Target, an SprT-like domain-containing protein: MTAGQLKRYERQLKKYADKFLMENYGMTLTVPLKLNGRLSKTLGWFSYTRKEGRPLAVEINKKFAINNDAELVLDVLKHELVHYALFMQGKPHSDGDSYFENELQRKGIVSQTTINKKYKIASVKNVYKCKSCDFTHHKARRLVGLSRYSCACGGNLEYLGKRVVTA

Starting design, a 71-residue minibinder: NDPPLDPDVIYRASPKSDAEYRGFSARIRAQIDALIAEGLSREEAEDAVYERNGLISFRELNRRLGLPPDA

Predicted starting complex, target first:
């Protein structure tokens, strides 16, 4: 995907976000929406300053957004937008707060506990094969110093490259 | 791993994808161990569990690499 295509994707996500926030909370997204290529395990986040409580950004994992269906990507985006909206309203907005979790449930939006039951998430993984038992290991980041790692069976690992895999 | 966090910023950082950073998820390991306890070899149990869970099997990995399925 080119830089121009990624910017268009961000604009489409922003349009969706403003529509969702207006229809559900009577507001728009006043911080940047970004595809963040440095995220690996985290699929998205909403951020704000610790001391002033100033909202900073909504960010979605770039690799996740590129490699998954729009329905899943938008469900994760909505999850972050609920964090944002409740934060802006001065309401409980943290993962695990009952108010926040009930809001997700009421709107049919994924939570940490439901996303893997509802979806098979595609991700880019580094693939290693055990030379002894042939088990394949999938890692979000490349192992540094492969000889320091072994399969649970005790065998040595061979790097096979990057693959898109589903959980 | 995700990037280092700014200590002056609060992140509502969910959802996260599960778990391949550990090499095996506890769920996958428990399924494999259960099949081994029923009498399958480790290789048989791993293949069955990974295929059941929609993961890349050894045979499928070999196919993608252009190798024989039993290489």
């Amino acid at each position: 995907m080119t830089a121009g295509q990624l910017k268009r994707y961000e604009r489409q996500l922003k349009k969706y976000a403003d529509k969702f926030l207006m229809e559900n909370y009577g507001m728009t997204l006043t911080v940047p929406l970004k595809l963040n290529g440095r995220l690996s395990k985290t699929l998205g986040w909403f951020s704000y300053t610790r001391k002033e409580g100033r909202p900073l950004a909504v960010e979605i994992n770039k690799k996740f957004a590129i490699n998954n269906d729009a329905e899943l990507v938008l469900d994760v985006l909505k999850h972050e937008l609920v964090h944002y909206a409740l934060f802006m309203q001065g309401k409980p907005h943290s993962d695990g707060d009952s108010y926040f979790e009930n809001e997700l449930q009421r709107k049919g939006i994924v939570s940490q506990t439901t996303i893997n039951k509802k979806y098979k998430i595609a991700s880019v993984k580094n693939v290693y094969k055990c030379k002894s038992c042939d088990f394949t290991h999938h890692k979000a980041r490349r192992l540094v110093g492969l000889s320091r790692y072994s399969c649970a069976c005790g065998g040595n690992l061979e790097y096979l490259g990057k693959r898109v895999v589903t959980a | 791993n995700d990037p280092p966090l700014d200590p002056d910023v609060i992140y509502r950082a969910s959802p996260k994808s599960d778990a391949e950073y550990r090499g095996f998820s506890a769920r996958i390991r428990a399924q494999i161990d259960a099949l081994i306890a029923e009498g399958l070899s480790r290789e048989e149990a791993e293949d069955a569990v990974y295929e059941r869970n929609g993961l890349i099997s050894f045979r499928e990995l070999n196919r993608r690499l252009g190798l024989p399925p039993d290489a």

The site centered on a target strand running from Leu43 to Thr49. In the starting model, binder residues 9 to 15 paired with it through backbone hydrogen bonds, while binder Leu5, Tyr11 and Ala13 gathered around target Trp45. Other side chains of the binder strand reached toward target His79 and His83, and the binder's N-terminal loop lay against target residues 38 to 42. All structures and outcomes were computational predictions, unconfirmed by experiment. Every replacement was made in the binder, on the best design so far.

Ala13Ile was computed to be unfavorable relative to the starting design. The alanine methyl group had rested against target Trp45, and the variant could not be placed reliably on the target. A branched side chain may have been too bulky beside the indole ring.

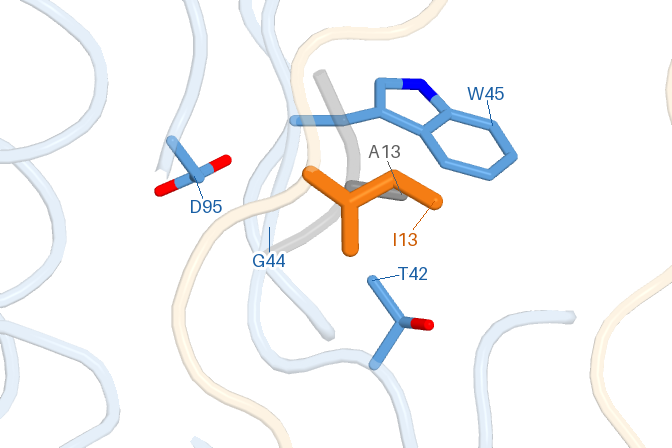
Ala13Ile, with the old side chain in gray, the new one in orange, and target Thr42, Gly44, Trp45 and Asp95 in blue. These views use one predicted model apiece and draw its polar contacts as dashes; the description keeps to bonds found in a majority of the models.

The pair Ser14Ile+Glu51Gln was also computed to be unfavorable. Binder Ser14 had hydrogen-bonded to target His79 and Asp95, whereas Glu51, in the second binder helix, had no persistent partner. Isoleucine cannot make side-chain hydrogen bonds, which may have mattered, but the variant's placement was uncertain and the two effects could not be separated.

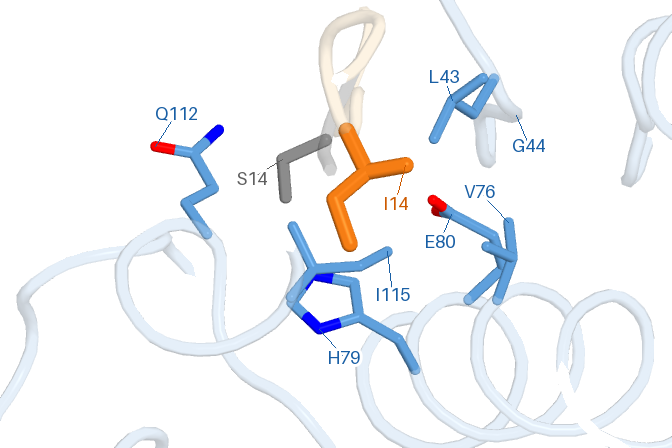
Ser14Ile among target Leu43, Gly44, His79, Glu80 and Gln112.

For Pro15Val+Glu20Gln, the computed effect was unfavorable. At the end of the binder strand, Pro15 had made a backbone hydrogen bond with target Leu43 and nestled among target Val76, His79, Gln112 and Ile115. Glu20, in the first binder helix, had made no lasting contact. No dependable complex emerged, so loss of the proline ring's fit was only one possible cause.

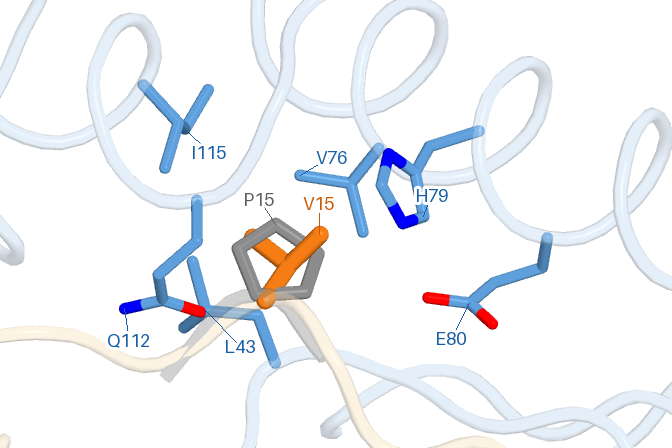
Pro15Val with target Leu43, Val76, His79, Gln112 and Ile115.

Ala13Leu+Lys16Met was computed to be unfavorable. It enlarged the small residue against target Trp45 and removed the loop lysine's amino group, which had hydrogen-bonded to target Thr42. Either change could have contributed, and the binding mode was left unresolved.

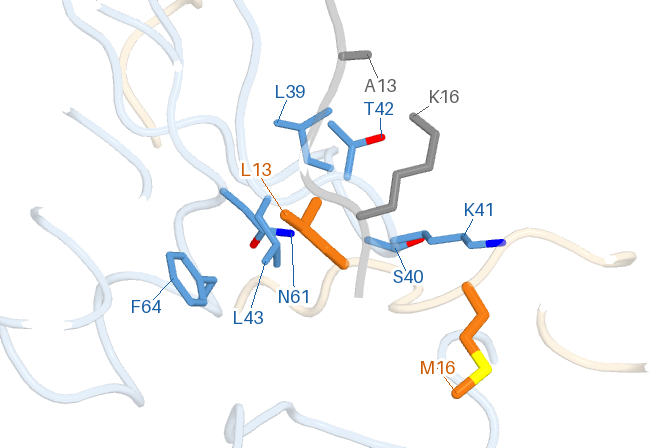
Ala13Leu+Lys16Met laid onto the earlier design's pose, near target Lys41, Thr42, Leu43 and Phe64.

In the second binder helix, Phe58Leu was computed to be unfavorable. The phenylalanine had lain against target Lys129. Leucine offers less flat surface to a lysine's aliphatic stem, although without a trustworthy model of the variant this explanation remained tentative.

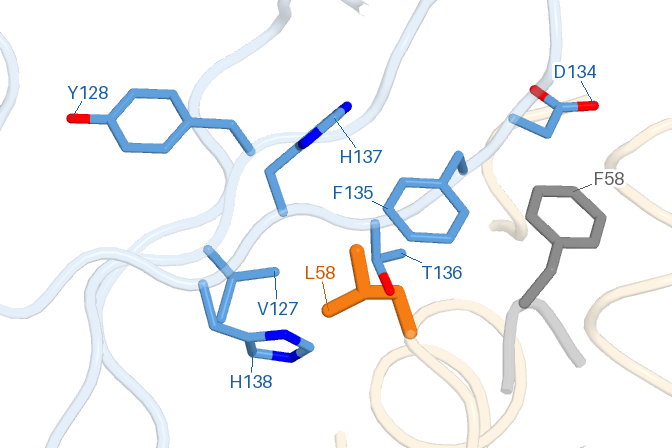
Phe58Leu superposed on the earlier design's pose, near target Val127, Tyr128, Phe135 and His137.

Arg12Ala+Gly23Leu gave an unfavorable computed result. Binder Arg12 had paired with the backbone of target Phe46, hydrogen-bonded to target Tyr48, His93 and Ser94, and packed against those residues and His83. Gly23, in the first binder helix, had no regular contact. Truncation to alanine plausibly emptied an aromatic pocket, but the complex was poorly defined and the helix replacement could also have been responsible.

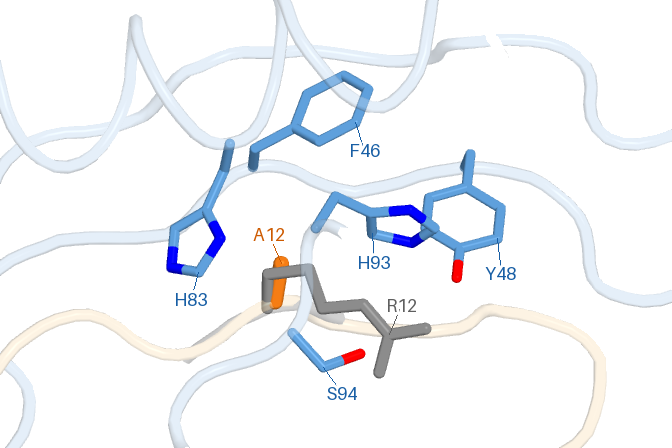
Arg12Ala with target Phe46, Tyr48, His83, His93 and Ser94.

Val9Met, at the start of the binder strand, was computed to be unfavorable. Valine had touched target Leu56, and no reliable contacts could be assigned to methionine. Because β-branched residues suit strands, the longer, more flexible side chain may have supported the pairing less well.

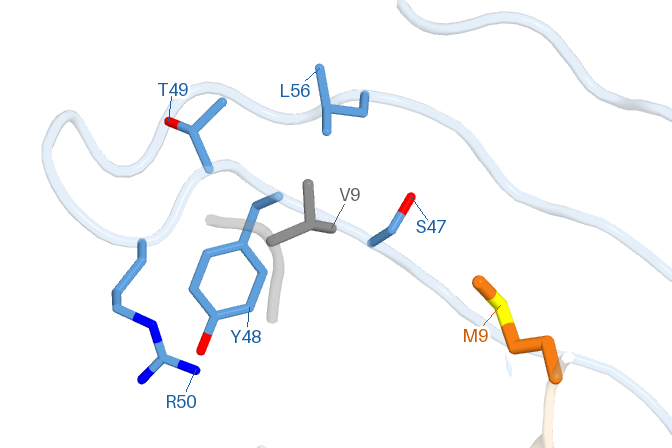
Val9Met laid onto the earlier design's pose, beside target Tyr48, Thr49, Arg50 and Leu56.

Arg12Pro was likewise computed to be unfavorable, leaving the starting design as the best design so far. Proline lacks both arginine's reach toward target Tyr48 and His93 and the amide hydrogen used in strand pairing. The variant found no convincing position, possibly because pairing with target Phe46 was disrupted.

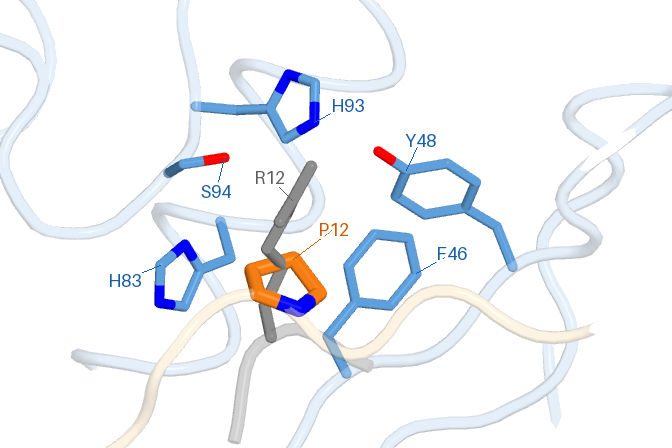
Arg12Pro beside target Phe46, Tyr48, His83 and His93.

Arg12Leu+Glu20Gln was computed to be favorable and was carried forward. Binder Leu12 gave up arginine's side-chain hydrogen bonds but kept the backbone pairing with target Phe46 and the packing against target Tyr48, His83, His93 and Ser94. This suggested that the pocket could be satisfied by nonpolar bulk on an intact strand. Binder Gln20 joined the interface, contacting target Ser40 and Phe64 and forming hydrogen bonds with target Ser40 and Asn67. The binder also shifted, bringing its Asp18 against target Ser123 and its Ala19 against target Leu43 and Phe64. Neither replacement could be credited alone.

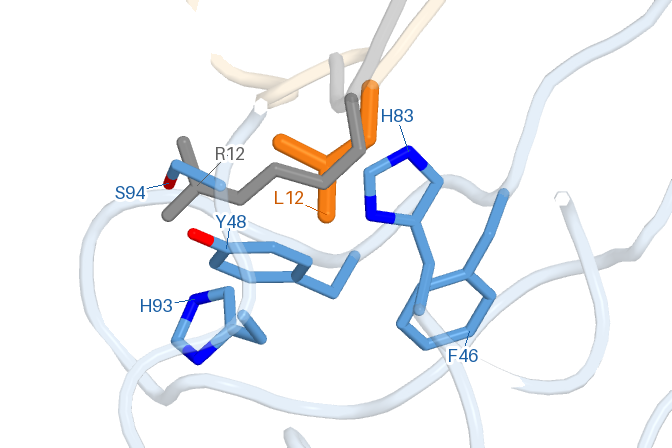
Arg12Leu among target Phe46, Tyr48, His83, His93 and Ser94.

On this new background, Pro15Arg was computed to be unfavorable. The compact proline had sat among target Val76, His79, Gln112 and Ile115. A long, charged side chain probably suited these partly nonpolar surroundings poorly, though the variant's own contacts could not be established.

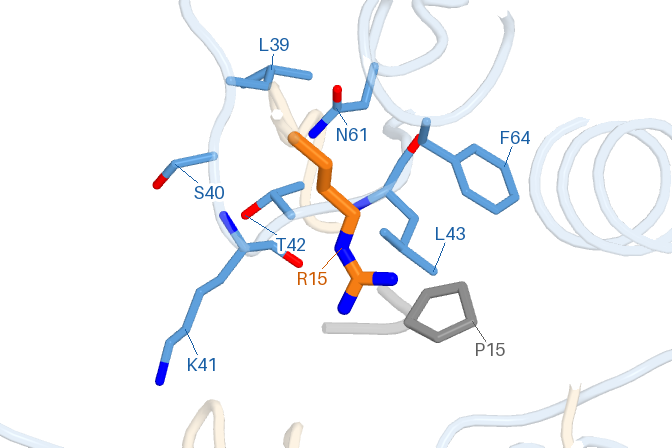
Pro15Arg overlaid on the earlier design's pose, near target Lys41, Thr42, Leu43 and Phe64.

The single replacement Lys16Phe was computed to be unfavorable against the same design. The lysine had hydrogen-bonded to target Thr42 through its side chain and to target Gln112 through its backbone. The variant's arrangement was uncertain; in this background, the ring may have sacrificed the Thr42 bond without finding compensating packing.

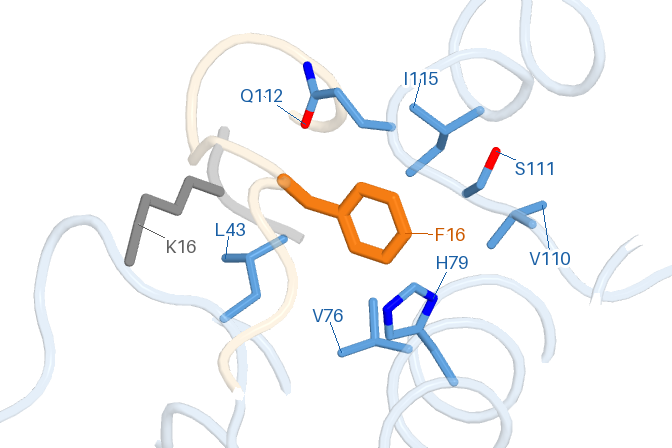
Lys16Phe with target Leu43, Val76, His79, Gln112 and Ile115.

Ala13Tyr+Lys16Trp was computed to be strongly unfavorable. Large aromatic groups replaced both the methyl against target Trp45 and the lysine bonded to target Thr42, and no credible complex resulted. Every variant that enlarged binder residue 13 had fared worse, consistent with limited room there, although only Ala13Ile tested that position alone.

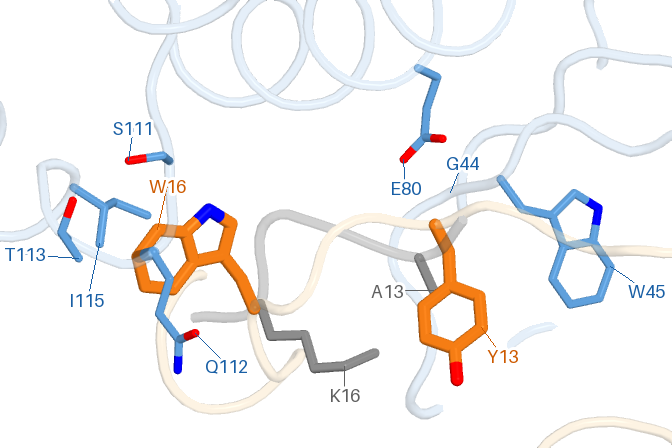
Ala13Tyr+Lys16Trp near target Gly44, Trp45, Glu80, Gln112 and Ile115.

Tyr11Asn+Ile56Asn, computed to be favorable, became the best design so far. Binder Asn11 retained tyrosine's contact with target Trp45 but not that with target Ser47. Residue 56, in the second binder helix, had no stable target contact before or after. The binder moved again: its Phe24 met target Phe64 and Asn68, and its Gly54 formed a backbone hydrogen bond with target Ile66, while the contacts gained earlier by binder Asp18 and Ala19 disappeared. Local contacts did not explain the gain, which may have come from this repositioning and could not be assigned to either replacement.

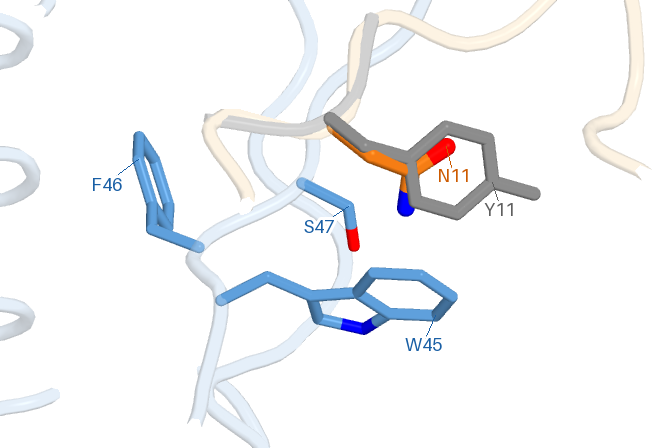
Tyr11Asn alongside target Trp45, Phe46 and Ser47.

Made again on the repositioned design, Lys16Phe was computed to be strongly favorable and was retained. The lysine had touched target Lys41 and hydrogen-bonded to target Thr42 and Gln112. Phenylalanine instead paired its backbone with target Lys41 and packed among target Lys41, Leu43, Phe64 and Tyr119, whose aliphatic and aromatic surfaces suit a phenyl ring.

The neighboring strand contacts changed as well. Binder Ala13 gained a backbone hydrogen bond to target Gln112, and binder Ser14 exchanged its bonds to target His79 and Asp95 for bonds to target Glu80 and the Leu43 backbone. Since the same replacement had been unfavorable before Tyr11Asn+Ile56Asn, that pair had probably made this arrangement accessible.

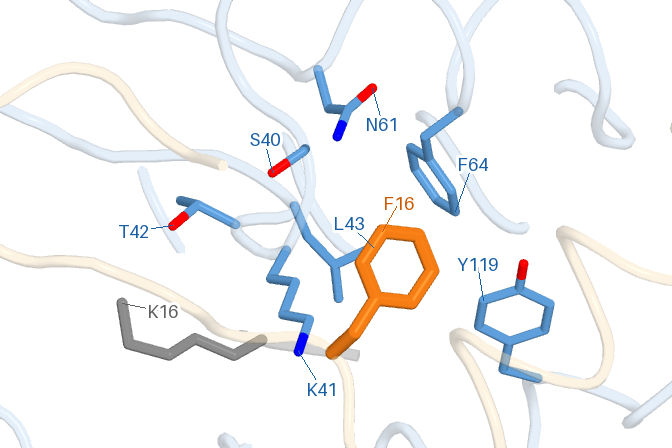
Lys16Phe among target Lys41, Thr42, Leu43, Phe64 and Tyr119.

In the binder's N-terminal loop, Pro3Gln+Leu5Phe was computed to be strongly unfavorable. Pro3 had rested on target Arg38 and Leu39, and Leu5 on target Trp45. In the variant, binder Gln3 lay against Trp45 instead, and Phe5 had no consistent partner. Binder Phe16 and Gln20 also lost their packing against target Tyr119. New contacts elsewhere, including binder Leu61 with target Tyr16, evidently did not compensate. The rigid proline and aliphatic leucine may together have kept the loop seated.

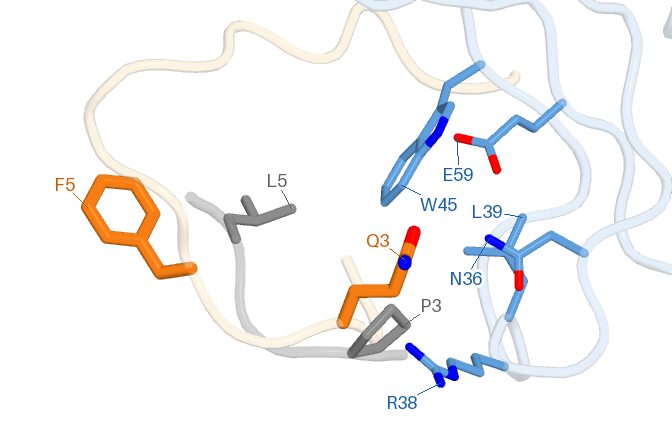
Pro3Gln+Leu5Phe with target Asn36, Arg38, Leu39, Trp45 and Glu59.

Ser14Ile, now made alone on the design carrying Phe16, was computed to be favorable and was kept. Isoleucine preserved the backbone hydrogen bonds with target Leu43 and Gly44, trading serine's bond to target Glu80 for packing against target Gly44, His79, Gln112 and Ile115. Farther away, binder Leu61 and Leu65 gained contacts with target Tyr16 and Lys15, respectively. The strand-favoring, nonpolar side chain appeared to fill much of the space that binder Pro15 had occupied at the start. The earlier unfavorable result could have reflected the different strand alignment or the accompanying Glu51Gln.

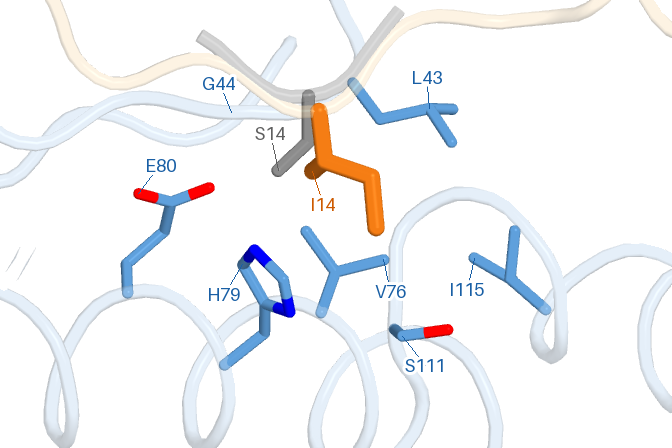
Ser14Ile beside target Leu43, Gly44, His79, Glu80 and Ile115.

Ser57Thr was computed to be roughly neutral and was not adopted. In the second binder helix, serine had touched target Tyr9 and hydrogen-bonded to the backbones of target Ala65 and Asn68. Threonine kept only the Asn68 bond and leaned against target Ala70, apparently an even exchange between small hydroxyl-bearing residues.

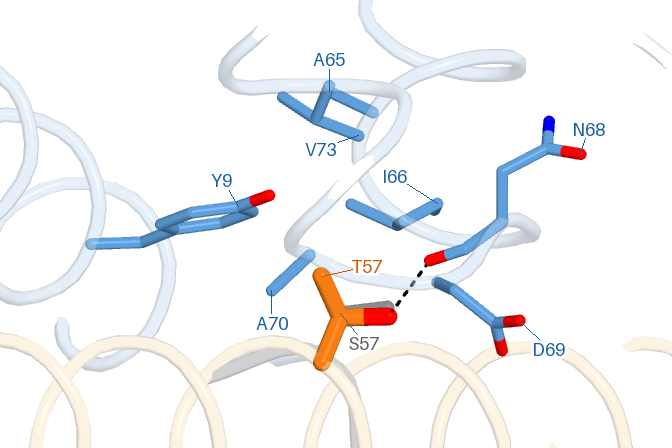
Ser57Thr near target Tyr9, Ala65, Asn68 and Ala70.

The best design overall carried Tyr11Asn+Arg12Leu+Ser14Ile+Lys16Phe+Glu20Gln+Ile56Asn. It was computed to be far more favorable than the starting design, and its interface was predicted with confidence.

Final design: NDPPLDPDVINLAIPFSDAQYRGFSARIRAQIDALIAEGLSREEAEDAVYERNGLNSFRELNRRLGLPPDA

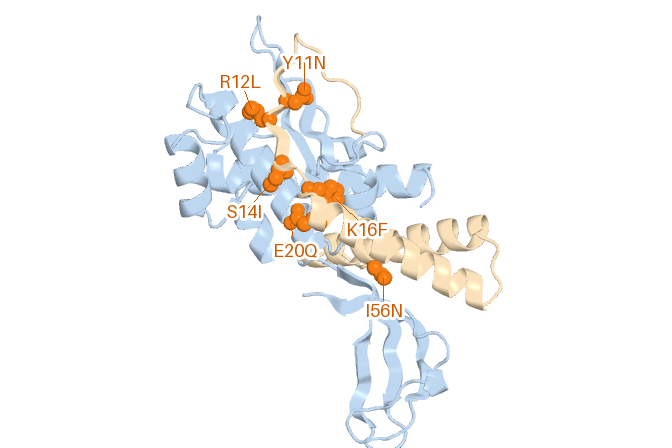
The final complex, with the target in pale blue, the binder in pale orange, and side chains that differ from the start as orange spheres.

Taken together, the predictions favored a binder strand paired with target Leu43 to Tyr48 and fitted with mostly nonpolar side chains. On the binder, they favored leucine at 12 against target Tyr48, His83 and His93, and a small alanine at 13 beside target Trp45. Once Asn11 and Asn56 were present, they also favored phenylalanine at 16 among target Leu43, Phe64 and Tyr119, followed by isoleucine at 14 against target His79 and Ile115. The helices extended the final modelled interface: binder Gln20 bonded to target Asn116, binder Phe24 met target Phe64, binder Phe58, Leu61 and Leu65 covered the target helix spanning Arg8 to Tyr16, and binder Arg64 formed a salt bridge with target Glu71. Serine and threonine served about equally at binder position 57, but most helix positions were never varied.

The predictions argued against enlarging binder residue 13, placing proline at 12, replacing Pro15, changing Pro3 and Leu5 together, and introducing methionine at 9 or leucine at 58. Several of these were tested only in early binding arrangements, and Lys16Phe showed that a replacement's computed effect could reverse once the binder sat differently on the target.